# Nanobody variants against a GST N-terminal domain-containing protein

The site on this GST N-terminal domain-containing protein posed a problem of mixed chemistry. Its helices and loops placed leucines, a proline and aromatic rings among acidic and basic side chains. A binder had to cover the nonpolar surface while leaving the neighboring charges either solvated or paired.

Target sequence: MGFEHVEGTERGSVRLFALSTCGWCKRTRELLEELGVAYDYIYVDLLEGEERENVIEELKRWNPSLSFPTLVINDEEVVVGFDPLSIKSSLR

Starting nanobody (VHH), 119 residues: EVQLVESGGGLVQPGGSLTLSCAASGFTISEYLVAWYRQAPGKKRELVAGIFSGGYTFYMDSVKGRFTISRDNAKNSVYLQMNSLRAEDTAVYYCAALASEDGLFDEYWGQGTLVTVSS

Predicted complex (target, then binder):
Amino acid sequence: MGFEHVEGTERGSVRLFALSTCGWCKRTRELLEELGVAYDYIYVDLLEGEERENVIEELKRWNPSLSFPTLVINDEEVVVGFDPLSIKSSLR
Amino acid sequence: EVQLVESGGGLVQPGGSLTLSCAASGFTISEYLVAWYRQAPGKKRELVAGIFSGGYTFYMDSVKGRFTISRDNAKNSVYLQMNSLRAEDTAVYYCAALASEDGLFDEYWGQGTLVTVSS
Repeated sequence: MGFEHVEGTERGSVRLFALSTCGWCKRTRELLEELGVAYDYIYVDLLEGEERENVIEELKRWNPSLSFPTLVINDEEVVVGFDPLSIKSSLR
Repeated sequence: EVQLVESGGGLVQPGGSLTLSCAASGFTISEYLVAWYRQAPGKKRELVAGIFSGGYTFYMDSVKGRFTISRDNAKNSVYLQMNSLRAEDTAVYYCAALASEDGLFDEYWGQGTLVTVSS
């Protein structure tokens, strides 16, 4: 199972790498939904096998420290951690 | 005219308490994500705490258990109760109201209020 889509206003490609037990990942999702933005998310800790390995390899390219949450916008910008201003700024 | 005005800053001893206020005029504060940020001299501005339009609150780890954010819709205001203050909490504190779900990316800021924690 790959990324799950959440409906909202399309502001480009918005992808969230998360852990299902991560409080700041939950806060990031709540912020995106408060802003009304369409986004995709994936809970890496719920993946197994080759799928998990492939997603981790992709995440390393964006954020080598493998920390969560990691938000990738338009396959260019990366916001690491929960930061409402950085996230809002990147979605303009 | 749209305004956010912070107040309540001042000089306090370590272990003391202060209440910051963030009063909105020209818009309904309960419709926005309202967050407190702070900036110490020579440092980047950092997130402290916030309250979503639905009323859910969050706190950064450095302040969790010591700070409490609340909202009074009748006064169109958000408050930050700061307890057990430390020297590291010394900063200019700003409140920000960030875009509503109505699709415009509005951002309103106050002028800031200085909190100094010193013996």

All structures and binding effects described here were inferred by computation, and none was measured. Numbering runs sequentially along each chain and follows no antibody scheme. Each candidate was made by substitution in the parent sequence, meaning the best nanobody up to that point.

## CDR1 and the base of CDR3

The first candidate carried Y32A, which removed a CDR1 ring that only grazed target Glu34. Predicted affinity went up, and the substitution was carried forward. Ala32 had no lasting contact with the target, but the interface shifted elsewhere. Binder Tyr37 gained contact with target Asp83, binder Ala96 with target Leu85, and binder Phe105 traded target Arg11 for Leu35. Binder Glu107 lost its salt bridges to target Lys88 and Arg92. The benefit may have come from this reseating, since nothing at position 32 itself explained it.

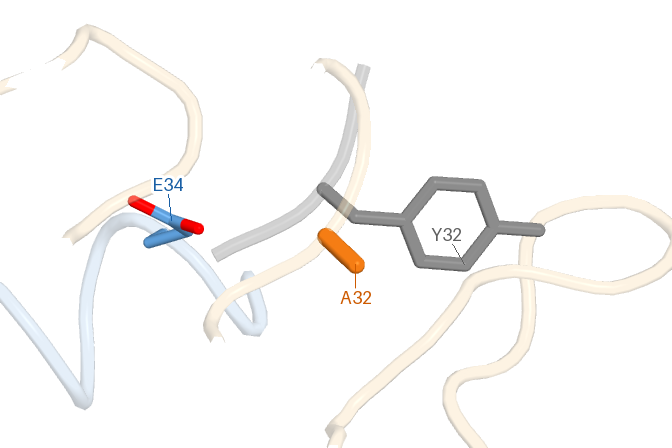
Y32A is shown near target Glu34, with the old side chain gray, the new one orange and the target's residues blue. Each close-up shows one of several predicted models, with close polar atoms joined by dashes; a bond that most other predictions lack is treated as absent in the text.

A96I enlarged the alanine at the base of CDR3 that now lay against target Leu85. Upon this substitution, the complex was predicted to form more readily, and the candidate became the parent sequence. Ile96 met the same leucine, and its larger hydrocarbon side chain probably filled the space better. Binder Ser100 also settled against target Leu35 and hydrogen-bonded to its backbone, while binder Phe105 regained target Arg11. Binder Leu33 and Leu98 lost touch with target Pro84 and Leu85, respectively.

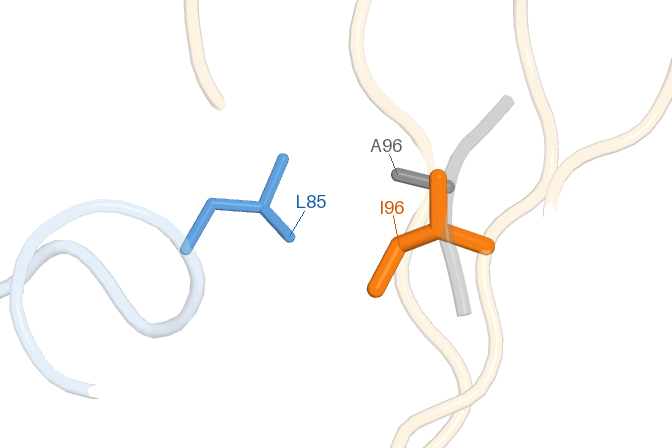
A96I is shown with target Leu85.

## The loops facing target Glu34 and Arg11

One candidate combined S53A, G103T and L104D. In CDR2, Ser53 had hydrogen-bonded to target Glu34 through both backbone and hydroxyl. In CDR3, the Gly103 backbone had bonded to target Arg11, which binder Leu104 only brushed. With these substitutions, binding was expected to be poorer, and none was kept. The backbone bonds survived, and Asp104 formed no salt bridge with the target arginine. Loss of the serine's hydroxyl bond was a plausible cause, although its effect was not isolated.

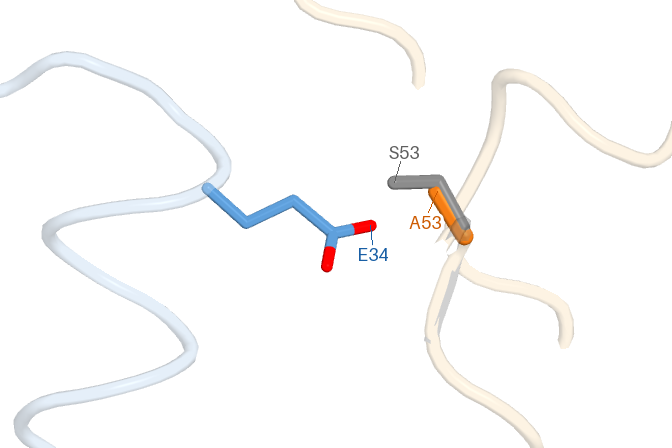
S53A is shown with target Glu34.

L33W, F58S and G103L altered all three CDRs. Binder Leu33 had rested against target Glu34 and made a backbone hydrogen bond to it, binder Phe58 had lain against target Trp24 and Phe82, and binder Gly103 had bonded to target Arg11. The set amounted to a large downgrade in predicted binding and was dropped. No reliable arrangement of the complex emerged, so there were no new contacts to read. Crowding by the larger side chains or loss of the Phe58 ring could each have contributed.

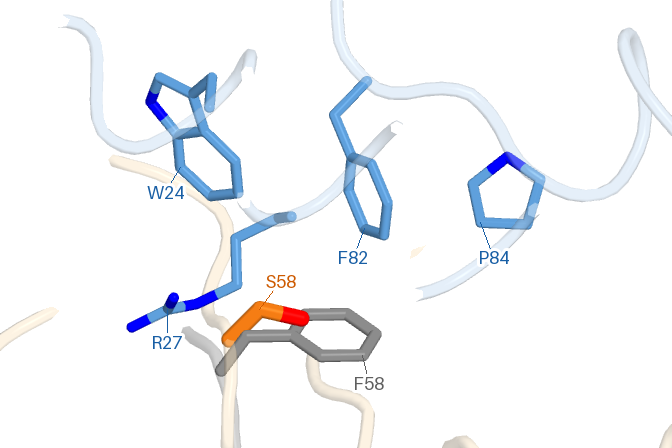
F58S is shown with target Trp24, Arg27, Phe82 and Pro84.

A32Y restored the CDR1 tyrosine, alongside E101T and L104G in CDR3. Binder Ala32 and Leu104 had made only glancing contact with target Glu34 and Arg11, respectively, and binder Glu101 had lacked a steady partner. Predicted affinity rose, and all three substitutions entered the parent sequence. Thr101 and Gly104 both made backbone hydrogen bonds to target Arg11, and binder Leu98 gained contact with target Leu35. Tyr32 remained marginal to the interface. Glycine's flexibility may have helped the loop turn its backbone toward the arginine, but no single substitution could be credited.

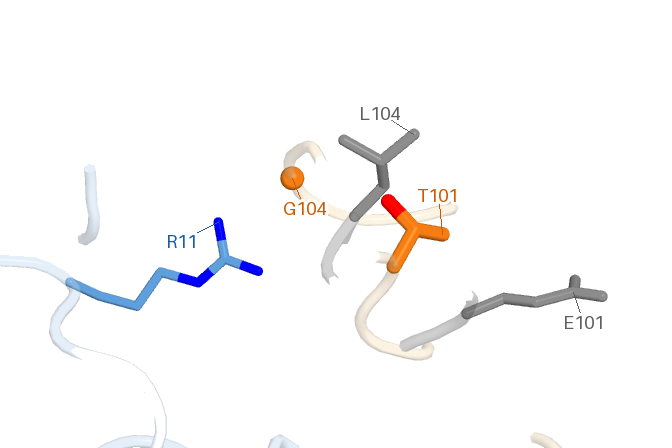
L104G and E101T are shown with target Arg11.

T101V exchanged a hydroxyl for a methyl group on a CDR3 residue whose backbone bonded to target Arg11. The complex was predicted to form about as readily as before, and the parent sequence kept threonine. Val101 lost the hydrogen bond and only skimmed the arginine. This suggested that the bond from position 101 added little, perhaps because water competes well for an exposed charged group.

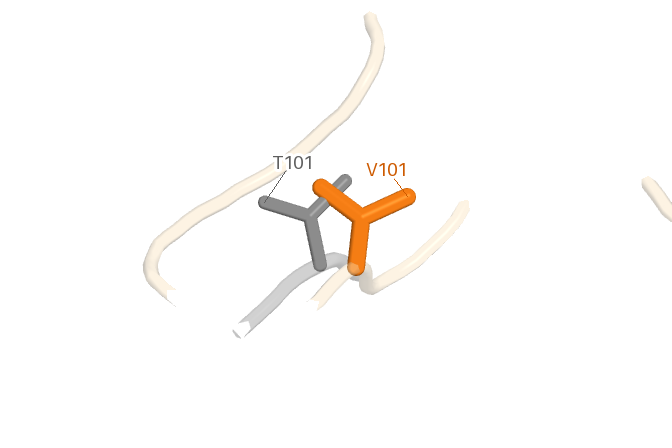
T101V is shown with no target residue close enough to be drawn.

## CDR3 and CDR1 against the target helices

I96A, L98T and E107T shortened three CDR3 side chains. Binder Ile96 had touched target Leu85, and binder Leu98 had touched target Leu35 and Lys88. Binder Glu107 had lain along target Leu85 and Lys88, forming a salt bridge with the lysine. With all three changed, binding was expected to be far poorer, and the candidate was set aside. The nanobody could not be placed on the target with confidence. Earlier designs had tolerated Ala96, so the other substitutions, or the combined loss of nonpolar surface and charge, probably accounted for the size of the drop.

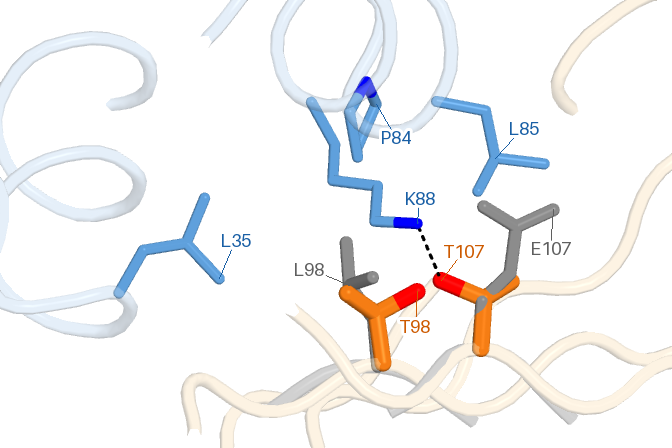
L98T and E107T are shown with target Leu35, Pro84, Leu85 and Lys88.

L33K put a positive charge in CDR1, where leucine had met target Glu34 through its side chain and a backbone hydrogen bond. It was a severe downgrade to modelled binding, and leucine stayed. The prediction gave no dependable binding geometry. A nearby glutamate did not guarantee a useful salt bridge: target Leu31, Phe82 and Pro84 were also close, and lysine may have been costly to strip of water in such nonpolar surroundings.

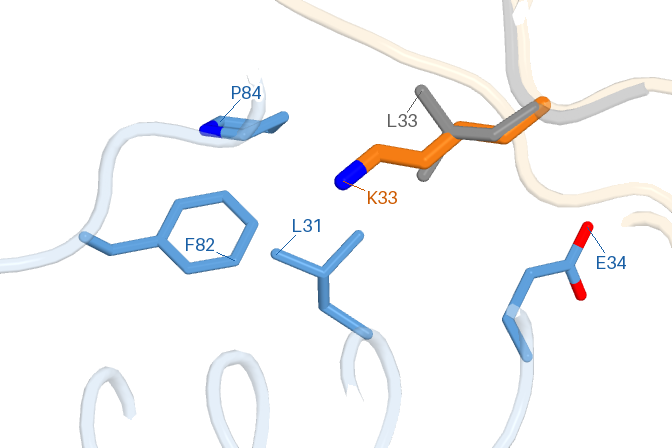
L33K is shown with target Leu31, Glu34, Phe82 and Pro84, with the variant laid onto the earlier design's pose.

## The aromatic contacts of CDR2 and CDR3

F52N replaced a CDR2 ring that lay across target Glu30, Leu31 and Glu34. Predicted affinity went down, and the parent sequence was retained. Asn52 kept only a faint contact with target Glu34, while binder Leu33 picked up target Pro84. The short polar amide apparently could not cover the target leucine and the carbon stems of the glutamates as the ring had.

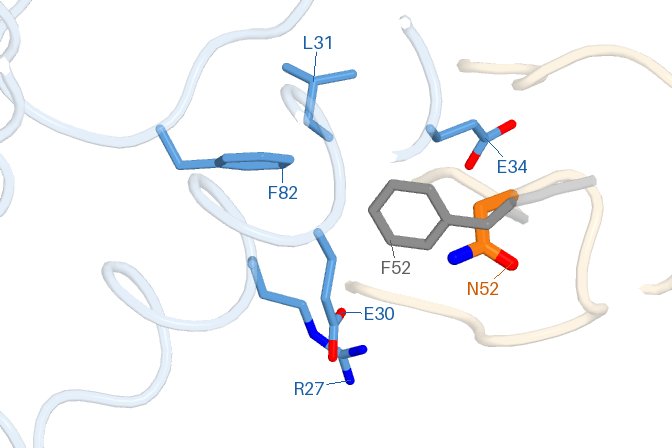
F52N is shown with target Arg27, Glu30, Leu31, Glu34 and Phe82.

F105T changed the CDR3 ring that sat among target Arg11, Leu35, Lys88 and Leu91. Upon this substitution, the complex was predicted to form far less readily, so phenylalanine was kept. Thr105 reached only target Lys88, and binder Leu98 lost target Leu35. The target's leucines and the aliphatic portions of its basic residues seemed to form a nonpolar recess that threonine was too small to fill.

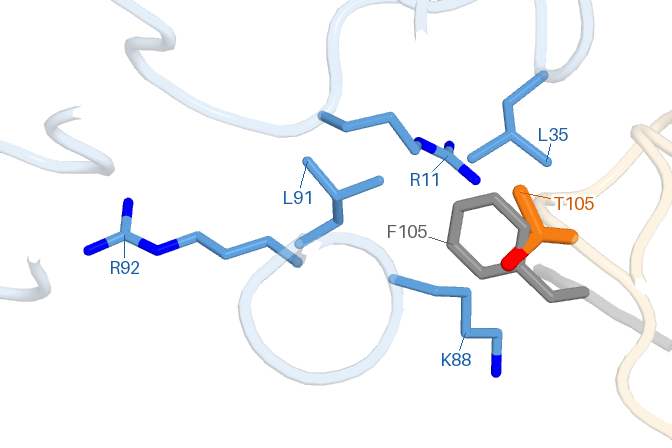
F105T is shown with target Arg11, Leu35, Lys88, Leu91 and Arg92.

## Around target Glu34, Leu35 and Lys88

S53D introduced an acid where the CDR2 serine had hydrogen-bonded to target Glu34. With aspartate there, binding was expected to be much poorer, and the substitution was not kept. Asp53 retained the backbone bond and touched the glutamate, bringing like charges together. Binder Leu33 lost its own backbone bond to that glutamate, and binder Tyr37 no longer rested against target Asp83. Replacing a hydrogen-bond donor with a repelling charge probably unsettled the wider interface.

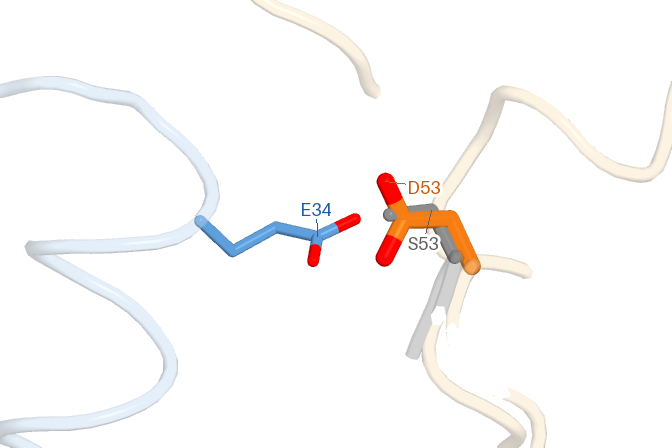
S53D is shown with target Glu34.

L98F enlarged the CDR3 leucine that contacted target Leu35 and Lys88. It ranked as a major downgrade in predicted binding and was discarded. Phe98 lay against target Pro84 and Leu85 instead, and binder Leu33 also reached that proline. Meanwhile, binder Gly104 lost its bond to target Arg11, and binder Tyr37 and Glu107 lost their packing with target Asp83 and Leu85, respectively. The ring apparently did not fit the leucine's space, which suggested that shape mattered as well as hydrophobicity.

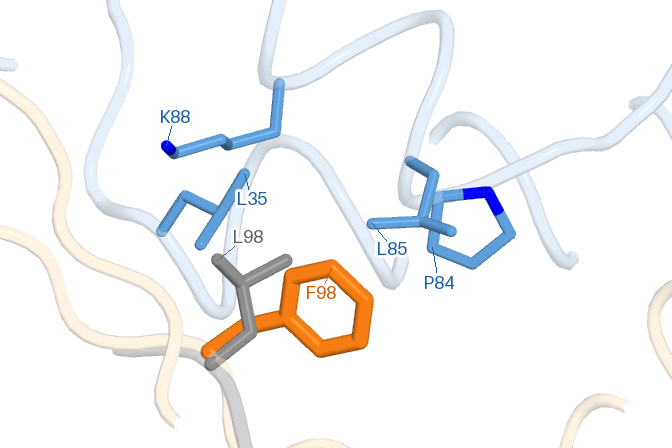
L98F is shown with target Leu35, Pro84, Leu85 and Lys88.

S53A, S100T and E107D were each chemically modest. Binder Ser53 had bonded to target Glu34, binder Ser100 had bonded to the backbone of target Leu35, and binder Glu107 had touched target Leu85 while pairing with target Lys88. Predicted affinity fell steeply, and the parent sequence stood. Ala53 had no steady contact, Thr100 shifted to touch target Leu31 and bond to target Glu34, and Asp107 kept only the salt bridge.

Elsewhere, binder Leu33 exchanged its bond to target Glu34 for contact with target Pro84, and binder Ala99 gained a backbone bond to target Lys88. Binder Ile96 and Leu98 parted from target Leu85 and Leu35, respectively. The new contacts seemingly did not repay the losses, though the rearrangement could not be assigned to one substitution.

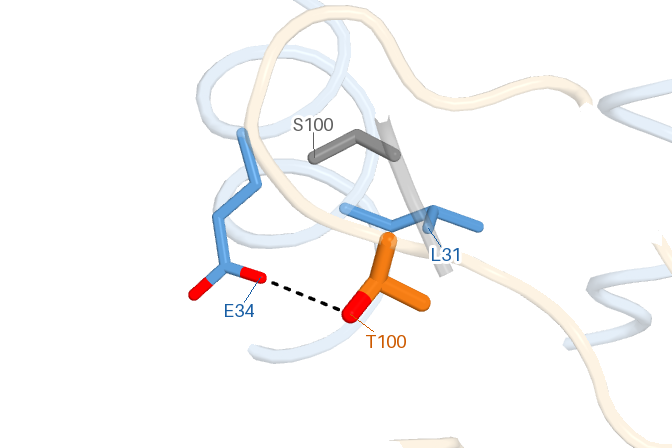
S100T is shown with target Leu31 and Glu34, with the old binder laid onto the new pose.

L98N placed a polar side chain of similar size where the CDR3 leucine had met target Leu35 and Lys88. The complex was predicted to form much less readily, and leucine was retained. No trustworthy structure was available to inspect, but an amide would probably have shed water there without finding good hydrogen-bond partners. Together with L98F, this pointed to a need for both leucine's shape and its nonpolar character.

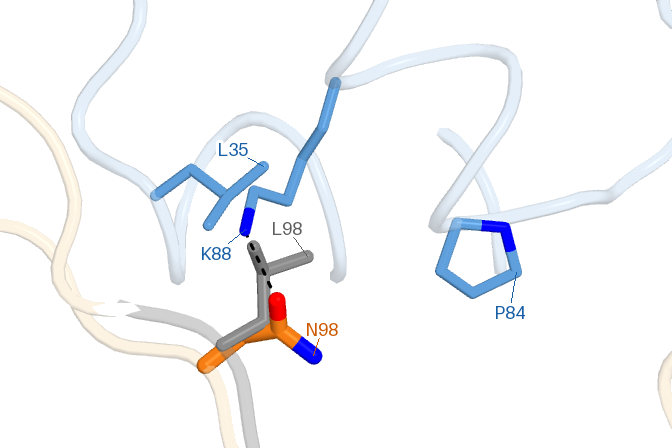
L98N is shown with target Leu35, Pro84 and Lys88.

## The patch at target Trp24 and Phe82

F58M replaced the CDR2 ring beside target Trp24 and Phe82 with a flexible nonpolar chain. With this substitution, binding was expected to be poorer, and it was not carried forward. Met58 still touched target Phe82 but lost the tryptophan. A broad, rigid ring was probably better able to span both aromatic partners.

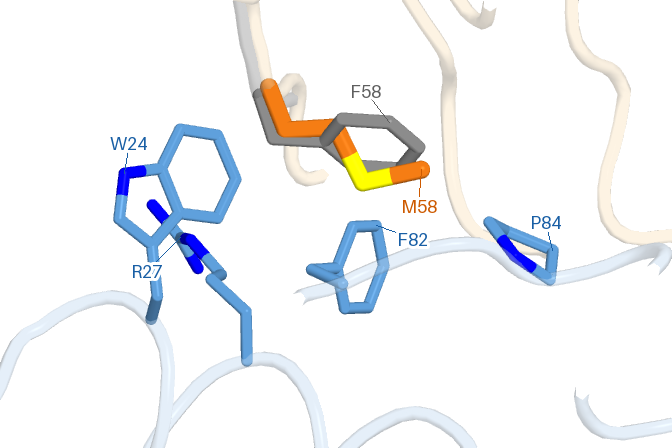
F58M is shown with target Trp24, Arg27, Phe82 and Pro84.

S53P, F58H and F105M were made together. They changed the serine bonded to target Glu34, the ring against target Trp24 and Phe82, and the ring among target Arg11, Leu35, Lys88 and Leu91. The combination was a large downgrade to computed binding and was rejected. The nanobody's placement was too uncertain for contacts to explain the result. Proline lacks both serine's hydroxyl and a backbone NH, histidine is more polar than phenylalanine, and methionine has no ring, so any of the three could have contributed.

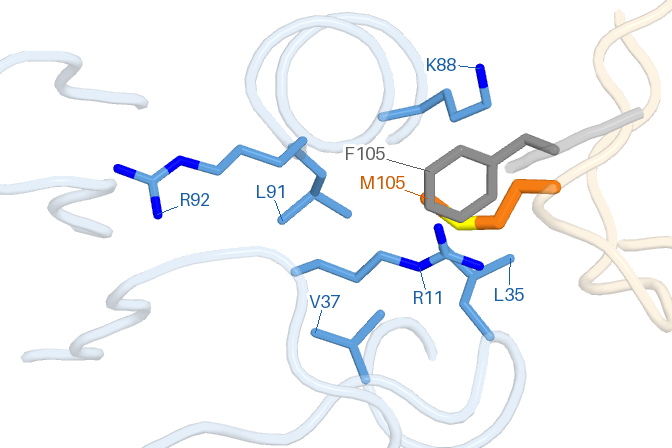
F105M is shown with target Arg11, Leu35, Val37, Lys88, Leu91 and Arg92.

## The interface as a whole

The best design was the fifth candidate, which differed from the start by A96I, E101T and L104G, position 32 having returned to tyrosine. Its predicted binding was far better than that of the starting nanobody, and its interface was modelled with confidence.

Final sequence: EVQLVESGGGLVQPGGSLTLSCAASGFTISEYLVAWYRQAPGKKRELVAGIFSGGYTFYMDSVKGRFTISRDNAKNSVYLQMNSLRAEDTAVYYCIALASTDGGFDEYWGQGTLVTVSS

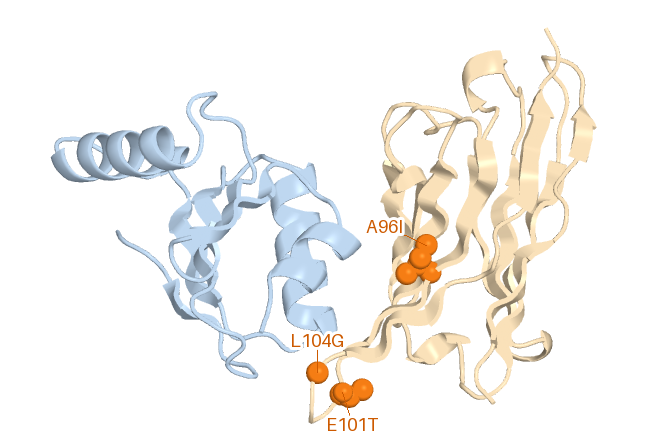
The whole final complex is shown with the target pale blue, the binder pale orange and the side chains that differ from the start as orange spheres.

In this design, binder framework residues Tyr37, Leu47, Met60 and Trp109 together covered target Trp24 and the stretch from Phe82 to Leu85, but they were never varied. Binder Ser100 and Glu107 supplied a hydrogen bond and a salt bridge, but they were changed only in combinations, so their individual worth remained uncertain.

The predictions favored a binder with closely fitted nonpolar side chains: phenylalanine at 52, 58 and especially 105, leucine at 33 and 98, and isoleucine over alanine at 96. For the target's charges, they favored a small neutral donor, serine, at binder position 53 facing target Glu34, and a CDR3 that offered its backbone to target Arg11, with either threonine or valine at 101. The changes they disfavored were an acid at 53, a lysine at 33, an aromatic or polar residue at 98, and the loss of any of the three phenylalanine rings.